# Fitting a minibinder to a bacterial release factor family protein

The surface this binder covers is mostly helical, with a patch of alanine and leucine bordered by charged side chains and loop residues. It belongs to a bacterial archaeo-eukaryotic release factor family 6 domain-containing protein from Schleiferilactobacillus.

Target sequence, possibly one domain of the protein: MSLRDDLQALVQDVGVHGPFVSLFMPVHPEDVTMEKDRTQFKSLVSQAQADFAKKYPDAEWRPFGEKFALILAERQLISGTNTSMAVIAGADHVYQYFMRLPLNPEVKITENLYVLPIIENDQYNINYDLLALEKESFKLFSVHGHDVTEVDLPKSAPTNRADAIGTELKNDNDMQRSTGARGNSVFHGHDPKEETDRADTERYFKMVDDWIRANISVPTHTPVILMAVDEVQGEYRKISKSGVLLDQPRIAKMPPKLNKNDLHAVAVELEEELRVIAKKRVQKANDDARSGNRASSAVPDIARAAIEGRVDTLILKRGASAPGAIGFDHLVDRESEDARANNLLNDIAVVVLGYGGRVFVQGDDGFNDKEVAHAILRGRIG

Starting minibinder, 66 residues: SSENLPPLILAVIGTFAAYKKKHPENFEEQKEQIKEDFEEFLEQNDFTEEDKEEGREYYREVMELS

The two are predicted to dock like this:
């Protein structure tokens, strides 16, 4: 289950409502004592207590303080290779998320879930299958963030060329048709071993492509990234009919061991390239929507469209804010003191997620000086 | 043993004890930090001085003497 799916489920849970106390911080997974992380967590809790008392002077801190005390007692401030953490506490509930990208420490006290740092951290994570292919064998790995797991393949899978196409005898037919003619019989073969090996490799790659498409790619709709030396890359791509085999990125080498360290290094190498590709795809979708008159950039119009469930994709400028709030009743308040201190863009994001839309946070590119948000609508404006 | 401790104190001590059982080497590296965390927890919450002292006794019994 992805972090985006978890966040969407949380937003849709009618039993979960504010106020929320949210803590965001970097963590250091290499330090199993968590000494620095614990010190920073305690500091953020102290800050949250002070900020909570200012905002809600008549409310009890105890339900929130107890949840943070238990998190500290569990000593679970690191998880895997994640470099940041979020803790979101309501009076009755607490949620803890570990995230791959670092972030700056932050405390927020809000009526709605404060989701923007989580979205920004997770927005370009892509799950994919890594096909490690050689002329005589393949392995398949499922990649989720940094987690690389070898796929357990059934015996019917063509994981080994000799088994898949049998031990076909070296082609007795390198003489095919060439021995039957008298004066017009000519031996036309190249190196018979090389031609047989090429033919066997091509047949094998077709079997691999057919099997992966039918049993993995079609059922899961998961992208495939090919890891193979250049010759294999070229030969496989000539025969592949896969609609999900990515042209880029690719890994034009084969690690010698395919152990956890090798595979982790491959996942790290692919990560930045995948992020760039995903970001460009979002930008192109926005450009297409603007050209097709299916986009909006005015915050009041975006808020209305979000409340009406008409936003397919919301794109927010990093660090941007707009004063205002959207209540649980979907009423927009831009006038009260509390609402003016709130970030309306976060509340729009919460509403969009609640209707099953997607939210992205991007840097300055794609925004003019006056714009802070774009919405791709499910229908035409107006 | 059968003290009438606040439920939160019992929960926190129980959580520390579970950590000690699951990660004994990590616990040994962190035992002074955990003790400091427990003391700060007692002072940051509205417990009576009697409850805090009973909590310290139970902590010692569970975490240090067993």
């Amino acid at each position: 289950m992805s972090l985006r799916d978890d966040l969407q489920a949380l937003v849709q849970d009618v039993g979960v409502h504010g106020p929320f106390v949210s803590l965001f911080m970097p963590v250091h997974p290499e330090d199993v004592t968590m000494e620095k992380d614990r010190t920073q967590f305690k500091s953020l809790v102290s800050q949250a207590q002070a900020d909570f008392a200012k905002k809600y002077p008549d409310a009890e801190w105890r339900p929130f303080g107890e949840k943070f005390a238990l998190i500290l007692a569990e000593r679970q401030l690191i998880s895997g290779t994640n470099t940041s953490m979020a803790v979101i506490a309501g009076a009755d509930h607490v949620y803890q998320y570990f995230m791959r990208l670092p972030l700056n420490p932050e405390v927020k006290i809000t009526e709605n879930l404060y989701v923007l740092p989580i979205i920004e951290n997770d927005q370009y994570n892509i799950n994919y299958d890594l096909l490690a292919l050689e002329k005589e064998s393949f392995k398949l790995f499922s990649v989720h963030g940094h987690d690389v797991t070898e796929v357990d393949l059934p015996k019917s899978a063509p994981t080994n060329r000799a088994d898949a196409i049998g031990t076909e005898l070296k082609n007795d037919n390198d003489m095919q048709r060439s021995t039957g003619a008298r004066g017009n019989s000519v031996f036309h073969g190249h190196d018979p071993k090389e031609e047989t090996d090429r033919a066997d490799t091509e047949r094998y790659f077709k079997m691999v492509d057919d099997w992966i498409r039918a049993n993995i790619s079609v059922p899961t709709h998961t992208p495939v990234i090919l890891m193979a030396v250049d010759e294999v890359q070229g030969e496989y791509r000539k025969i592949s009919k896969s609609g999900v085999l990515l042209d880029q990125p690719r890994i034009a080498k084969m690690p010698p061991k395919l152990n956890k360290n090798d595979l982790h290094a491959v996942a790290v190498e692919l990560e930045e390239e995948l992020r760039v590709i995903a970001k460009k795809r979002v930008q192109k979708a926005n450009d297409d929507a603007r050209s097709g008159n299916r986009a909006s950039s005015a915050v009041p119009d975006i808020a209305r469209a979000a409340i009406e469930g008409r936003v397919d994709t919301l794109i927010l400028k990093r660090g941007a804010s707009a004063p205002g709030a959207i209540g649980f009743d979907h009423l927009v308040d831009r006038e009260s003191e509390d609402a003016r201190a709130n970030n309306l863009l976060n509340d729009i994001a919460v509403v969009v997620l609640g209707y099953g839309g997607r939210v992205f946070v991007q840097g300055d590119d794609g925004f003019n000086d006056k714009e802070v948000a774009h919405a791709i609508l499910r229908g035409r404006i107006g | 043993s059968s003290e009438n401790l606040p439920p939160l104190i019992l929960a926190v001590i129980g959580t520390f004890a579970a950590y000690k059982k699951k990660h004994p080497e990590n616990f040994e590296e962190q035992k002074e930090q955990i003790k400091e965390d427990f003391e700060e927890f007692l002072e940051q919450n509205d417990f009576t001085e009697e409850d805090k002292e009973e909590g310290r006794e139970y902590y010692r019994e569970v975490m240090e003497l067993s």

Every structure and every effect on binding here is a computational prediction, not a measurement. Each variant makes one swap in the binder and is compared with the parent sequence, the best design up to that point.

## 1. Ile34Tyr

Problem: Ile34, in the binder's second helix, rests against the target's Arg75. Would the Ile34Tyr variant be preferred over the parent sequence for engaging the target?

Solution: No, the parent is predicted to bind far better, so Ile34 stays. The variant cannot be placed reliably on the target, leaving no contacts to interpret. This position may suit a compact, nonpolar side chain.

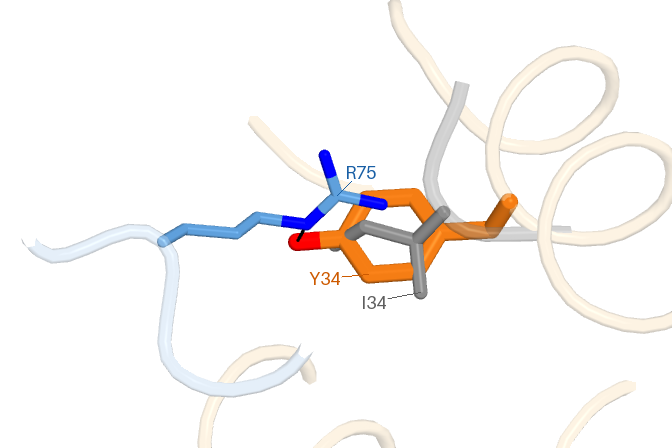
Ile34Tyr near the target's Arg75, with the old side chain gray, the new one orange and target residues blue. Only one of the repeated predictions is pictured each time, with dashes for its possible hydrogen bonds; the text counts only contacts that most of the models share.

## 2. Gln33Ser

Problem: Gln33, in the same helix, hydrogen-bonds to the target's Arg38 and Arg75 and leans on Arg38. Would Gln33Ser disrupt binding?

Solution: No, it enhances predicted binding and is carried forward. Serine still lies against Arg38, though neither hydrogen bond appears in this model. A smaller side chain may give the arginines more room.

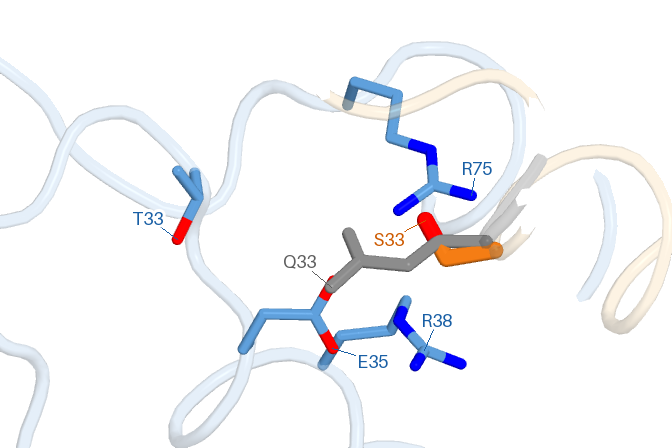
Gln33Ser with the target's Thr33, Glu35, Arg38 and Arg75.

## 3. Ile34Glu

Problem: Judge Ile34Glu, which puts an acid where the binder's isoleucine meets the target's Arg75: does binding drop?

Solution: Yes, predicted binding drops sharply, and the swap is discarded. No dependable bound arrangement emerges. Despite the positive charge nearby, glutamate probably cannot replace isoleucine's nonpolar packing.

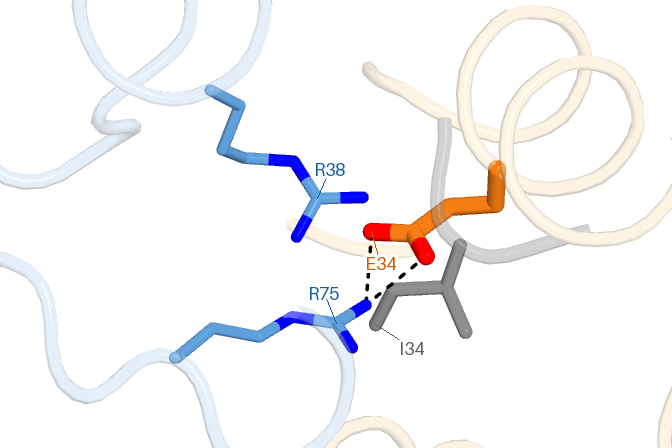
Ile34Glu with the target's Arg38 and Arg75.

## 4. Glu40Asp

Problem: Glu40, in the binder's second helix, forms a salt bridge with the target's Lys42. Would the Glu40Asp variant be preferred over the parent sequence?

Solution: Yes, it is predicted to bind better and becomes the parent. Aspartate keeps the salt bridge, and its shorter side chain may give up less freedom of movement in forming it.

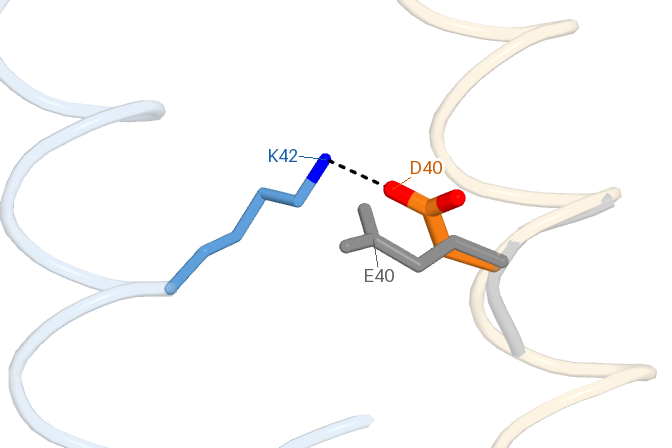
Glu40Asp beside the target's Lys42.

## 5. Asp40Gly

Problem: The binder's new Asp40 pairs with the target's Lys42. Would Asp40Gly disrupt binding?

Solution: Yes, modelled binding is severely disrupted, so Asp40 stays. Glycine makes no lasting contact with the target, and a new backbone hydrogen bond between binder Asp46 and target Arg62 does not compensate. The likely costs are the lost salt bridge and glycine's tendency to destabilize helices.

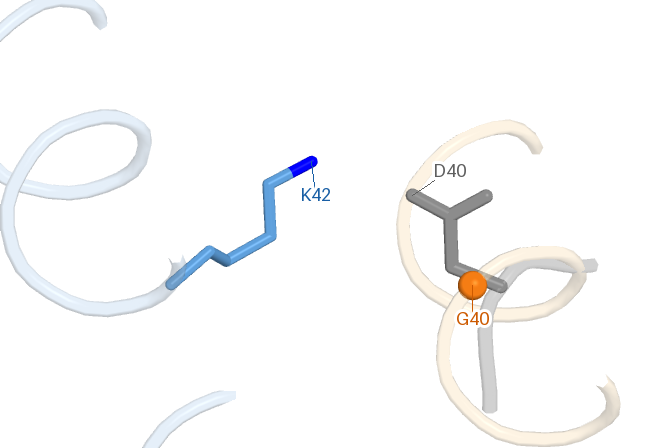
Asp40Gly beside the target's Lys42.

## 6. Asn45Phe

Problem: Asn45 sits in a binder loop and has no consistent contact with the target. Judge the Asn45Phe variant: does binding drop?

Solution: No, predicted binding climbs, and Phe45 joins the parent sequence. Its ring lies against the target's Arg62, Gly65 and Glu66. Because glycine has no side chain, it probably leaves a shallow hollow that the ring can cover.

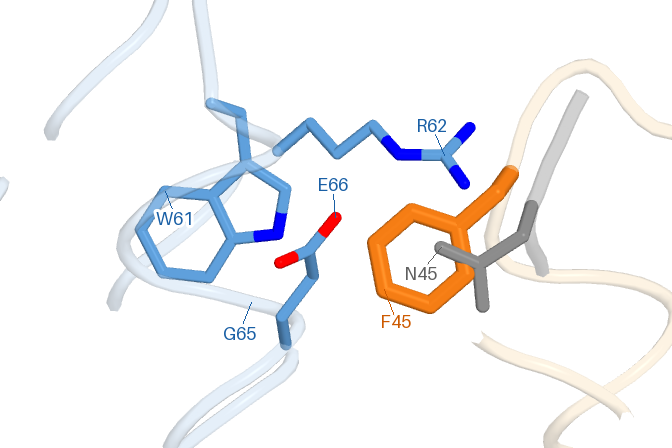
Asn45Phe with the target's Trp61, Arg62, Gly65 and Glu66.

## 7. Val12Leu

Problem: Val12, in the binder's first helix, only grazes the target's Leu70 and Ala73. Would the Val12Leu variant be preferred over the parent sequence?

Solution: No, neither is predicted to bind better, so Val12 stays. Leucine reaches the target's Ala69 and Leu70, while the binder's second helix gains some contacts and loses others. These changes may cancel out.

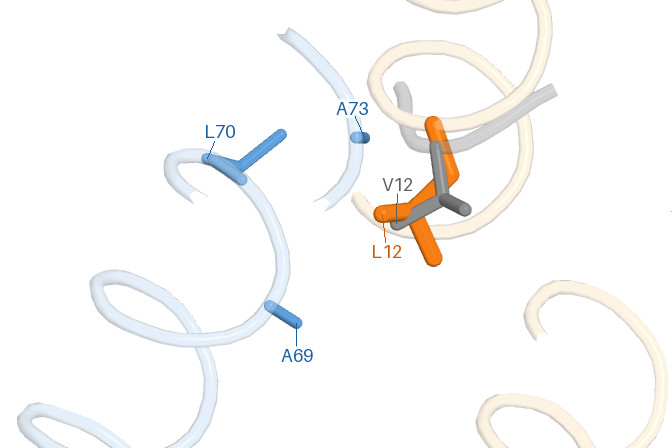
Val12Leu with the target's Ala69, Leu70 and Ala73.

## 8. Glu36Thr

Problem: Glu36, in the binder's second helix, makes a salt bridge with the target's Arg38. Would Glu36Thr disrupt binding?

Solution: No, computed binding looks undisturbed, and the parent is retained. Threonine only brushes the target's Arg38 and Lys42. The bridge may be dispensable because the binder's Asp37 also pairs with Arg38.

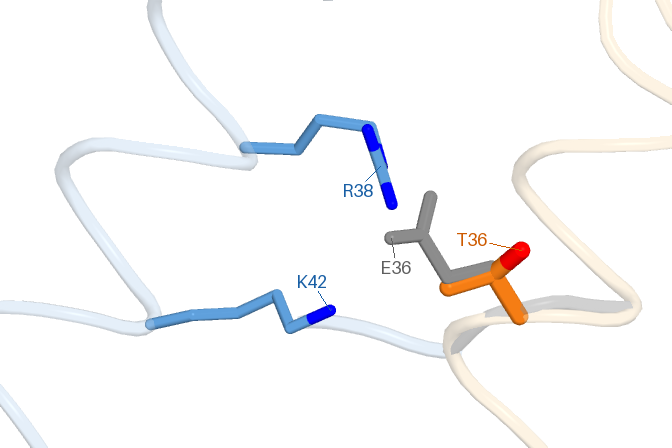
Glu36Thr with the target's Arg38 and Lys42.

## 9. Asp37Glu

Problem: Asp37, next along that helix, forms salt bridges with the target's Arg38, Lys42 and Arg75 and nestles against its Lys42 and Leu72. Judge the Asp37Glu variant: does binding drop?

Solution: Yes, predicted binding drops, so Asp37 stays. Glutamate holds both arginines but loses Lys42 and Leu72. The binder's Ser33 and Glu36 also lose their arginine contacts, although its Gln30 gains a hydrogen bond to Arg38. The extra length seems to unsettle a closely fitted network of charges.

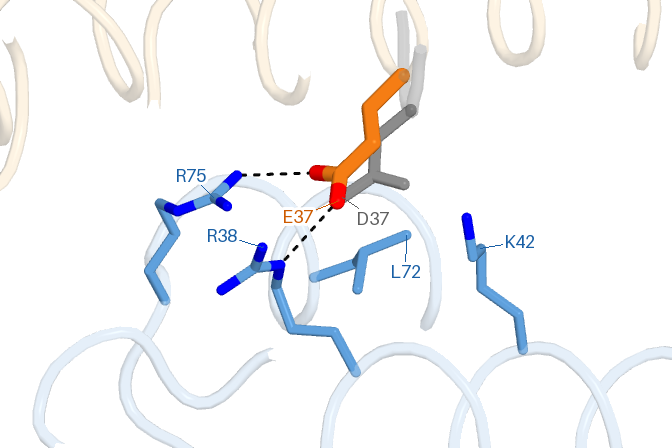
Asp37Glu with the target's Arg38, Lys42, Leu72 and Arg75.

## 10. Glu29Asn

Problem: Glu29, early in the binder's second helix, lies against the target's Thr33. Would the Glu29Asn variant be preferred over the parent sequence?

Solution: No, the two are expected to bind about equally, and Glu29 remains. Asparagine scarcely reaches Thr33, which suggests that this contact contributes little.

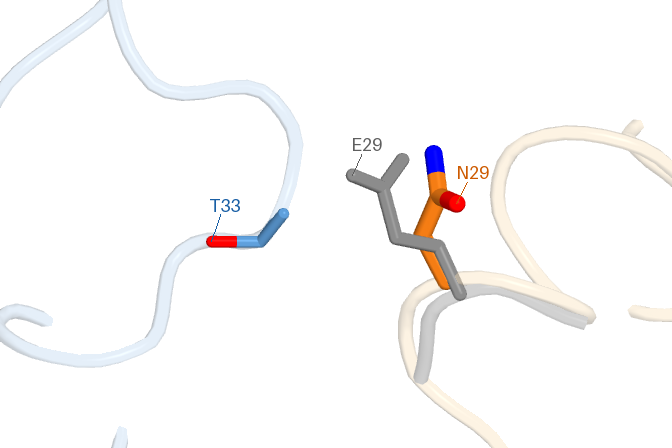
Glu29Asn beside the target's Thr33.

## 11. Ala11Ile

Problem: Ala11, in the binder's first helix, makes glancing contact with the target's Leu70. Would Ala11Ile disrupt binding?

Solution: No, predicted binding looks much the same, and Ala11 is kept. Isoleucine also just skims Leu70, so its added bulk apparently brings no useful packing.

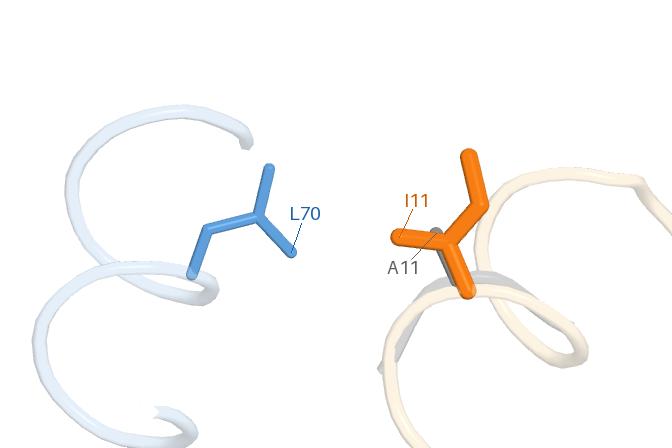
Ala11Ile beside the target's Leu70.

## 12. Phe47Tyr

Problem: Phe47, in a binder loop, lightly touches the target's Arg62. Judge the Phe47Tyr variant: does binding drop?

Solution: No, modelled binding holds steady, and the parent stands. Tyrosine hydrogen-bonds to Arg62, and binder Leu8 settles against target Leu70. The new bond may merely replace one with water.

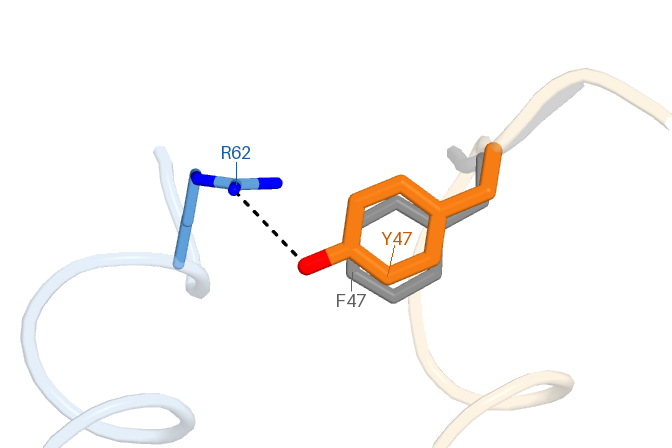
Phe47Tyr beside the target's Arg62.

## 13. Ile34Trp

Problem: In the current parent sequence, Ile34 has only slight contact with the target's Arg75. Would the Ile34Trp variant be preferred for engaging the target?

Solution: No, the parent is predicted to bind better and is kept. Tryptophan presses against Arg75, but the binder's Gln30 and Ser33 lose their hydrogen bonds to that arginine. Ser33 also leaves the target's Arg38 and bonds to its Glu35. The large ring probably displaces its neighbors, consistent with a preference for something compact and nonpolar here.

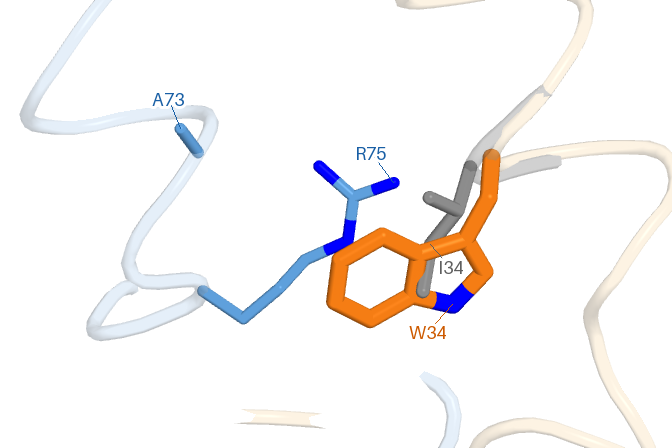
Ile34Trp with the target's Ala73 and Arg75.

## 14. Gln44Asn

Problem: Gln44, at the end of the binder's second helix, just reaches the target's Gln49. Would Gln44Asn disrupt binding?

Solution: No, computed binding is about the same, and Gln44 stays. Asparagine has no persistent target contact, while binder Phe45 gains one with target Ala69. The original touch was probably too light to matter.

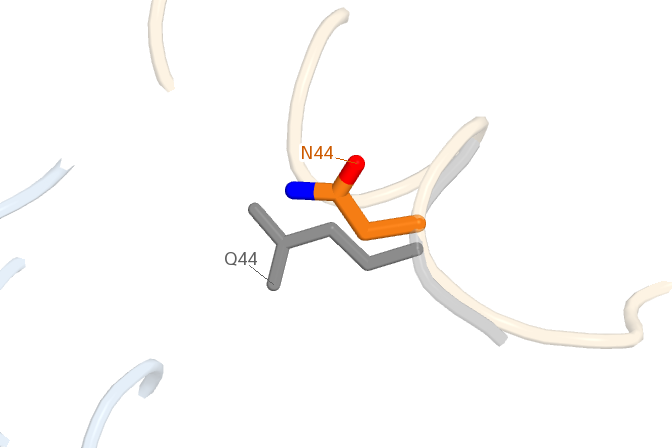
Gln44Asn, with no target residue close enough to be drawn.

## What this target wants

The best design combines Gln33Ser, Glu40Asp and Asn45Phe, and is predicted to bind far better than the start, through a confidently modelled interface.

Final sequence: SSENLPPLILAVIGTFAAYKKKHPENFEEQKESIKEDFEDFLEQFDFTEEDKEEGREYYREVMELS

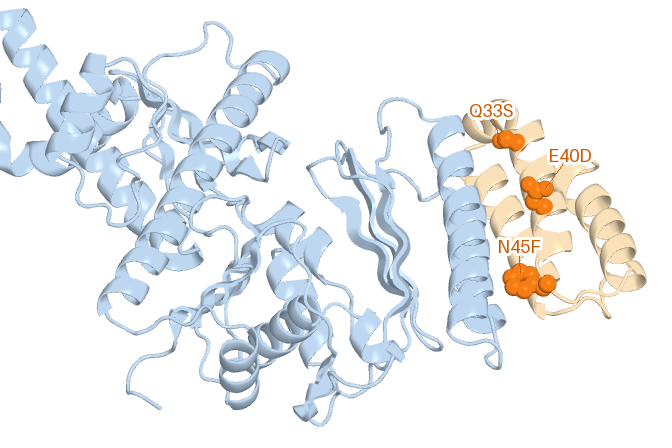
The final complex, with the target pale blue, the binder pale orange and side chains that differ from the start as orange spheres.

The predictions favor short acids facing the target's basic cluster: binder Asp37 among Arg38, Lys42 and Arg75, and binder Asp40 beside Lys42. They also favor a small polar serine at binder position 33, which joins Gln30 in hydrogen-bonding to the target's Arg75 in the final model, and a compact, nonpolar isoleucine at 34.

At binder position 45, they favor an aromatic ring over the target's Gly65. The binder's Leu8, Thr15, Phe16, Tyr19 and Phe41 supply further packing along the target from Glu66 to Arg75, though no variant tests them.

The swaps at binder positions 11, 12, 29, 36, 44 and 47 make little predicted difference, even where they add a contact. The changes to avoid, on these predictions, are a large ring or an acid at 34, a longer acid at 37 and glycine at 40.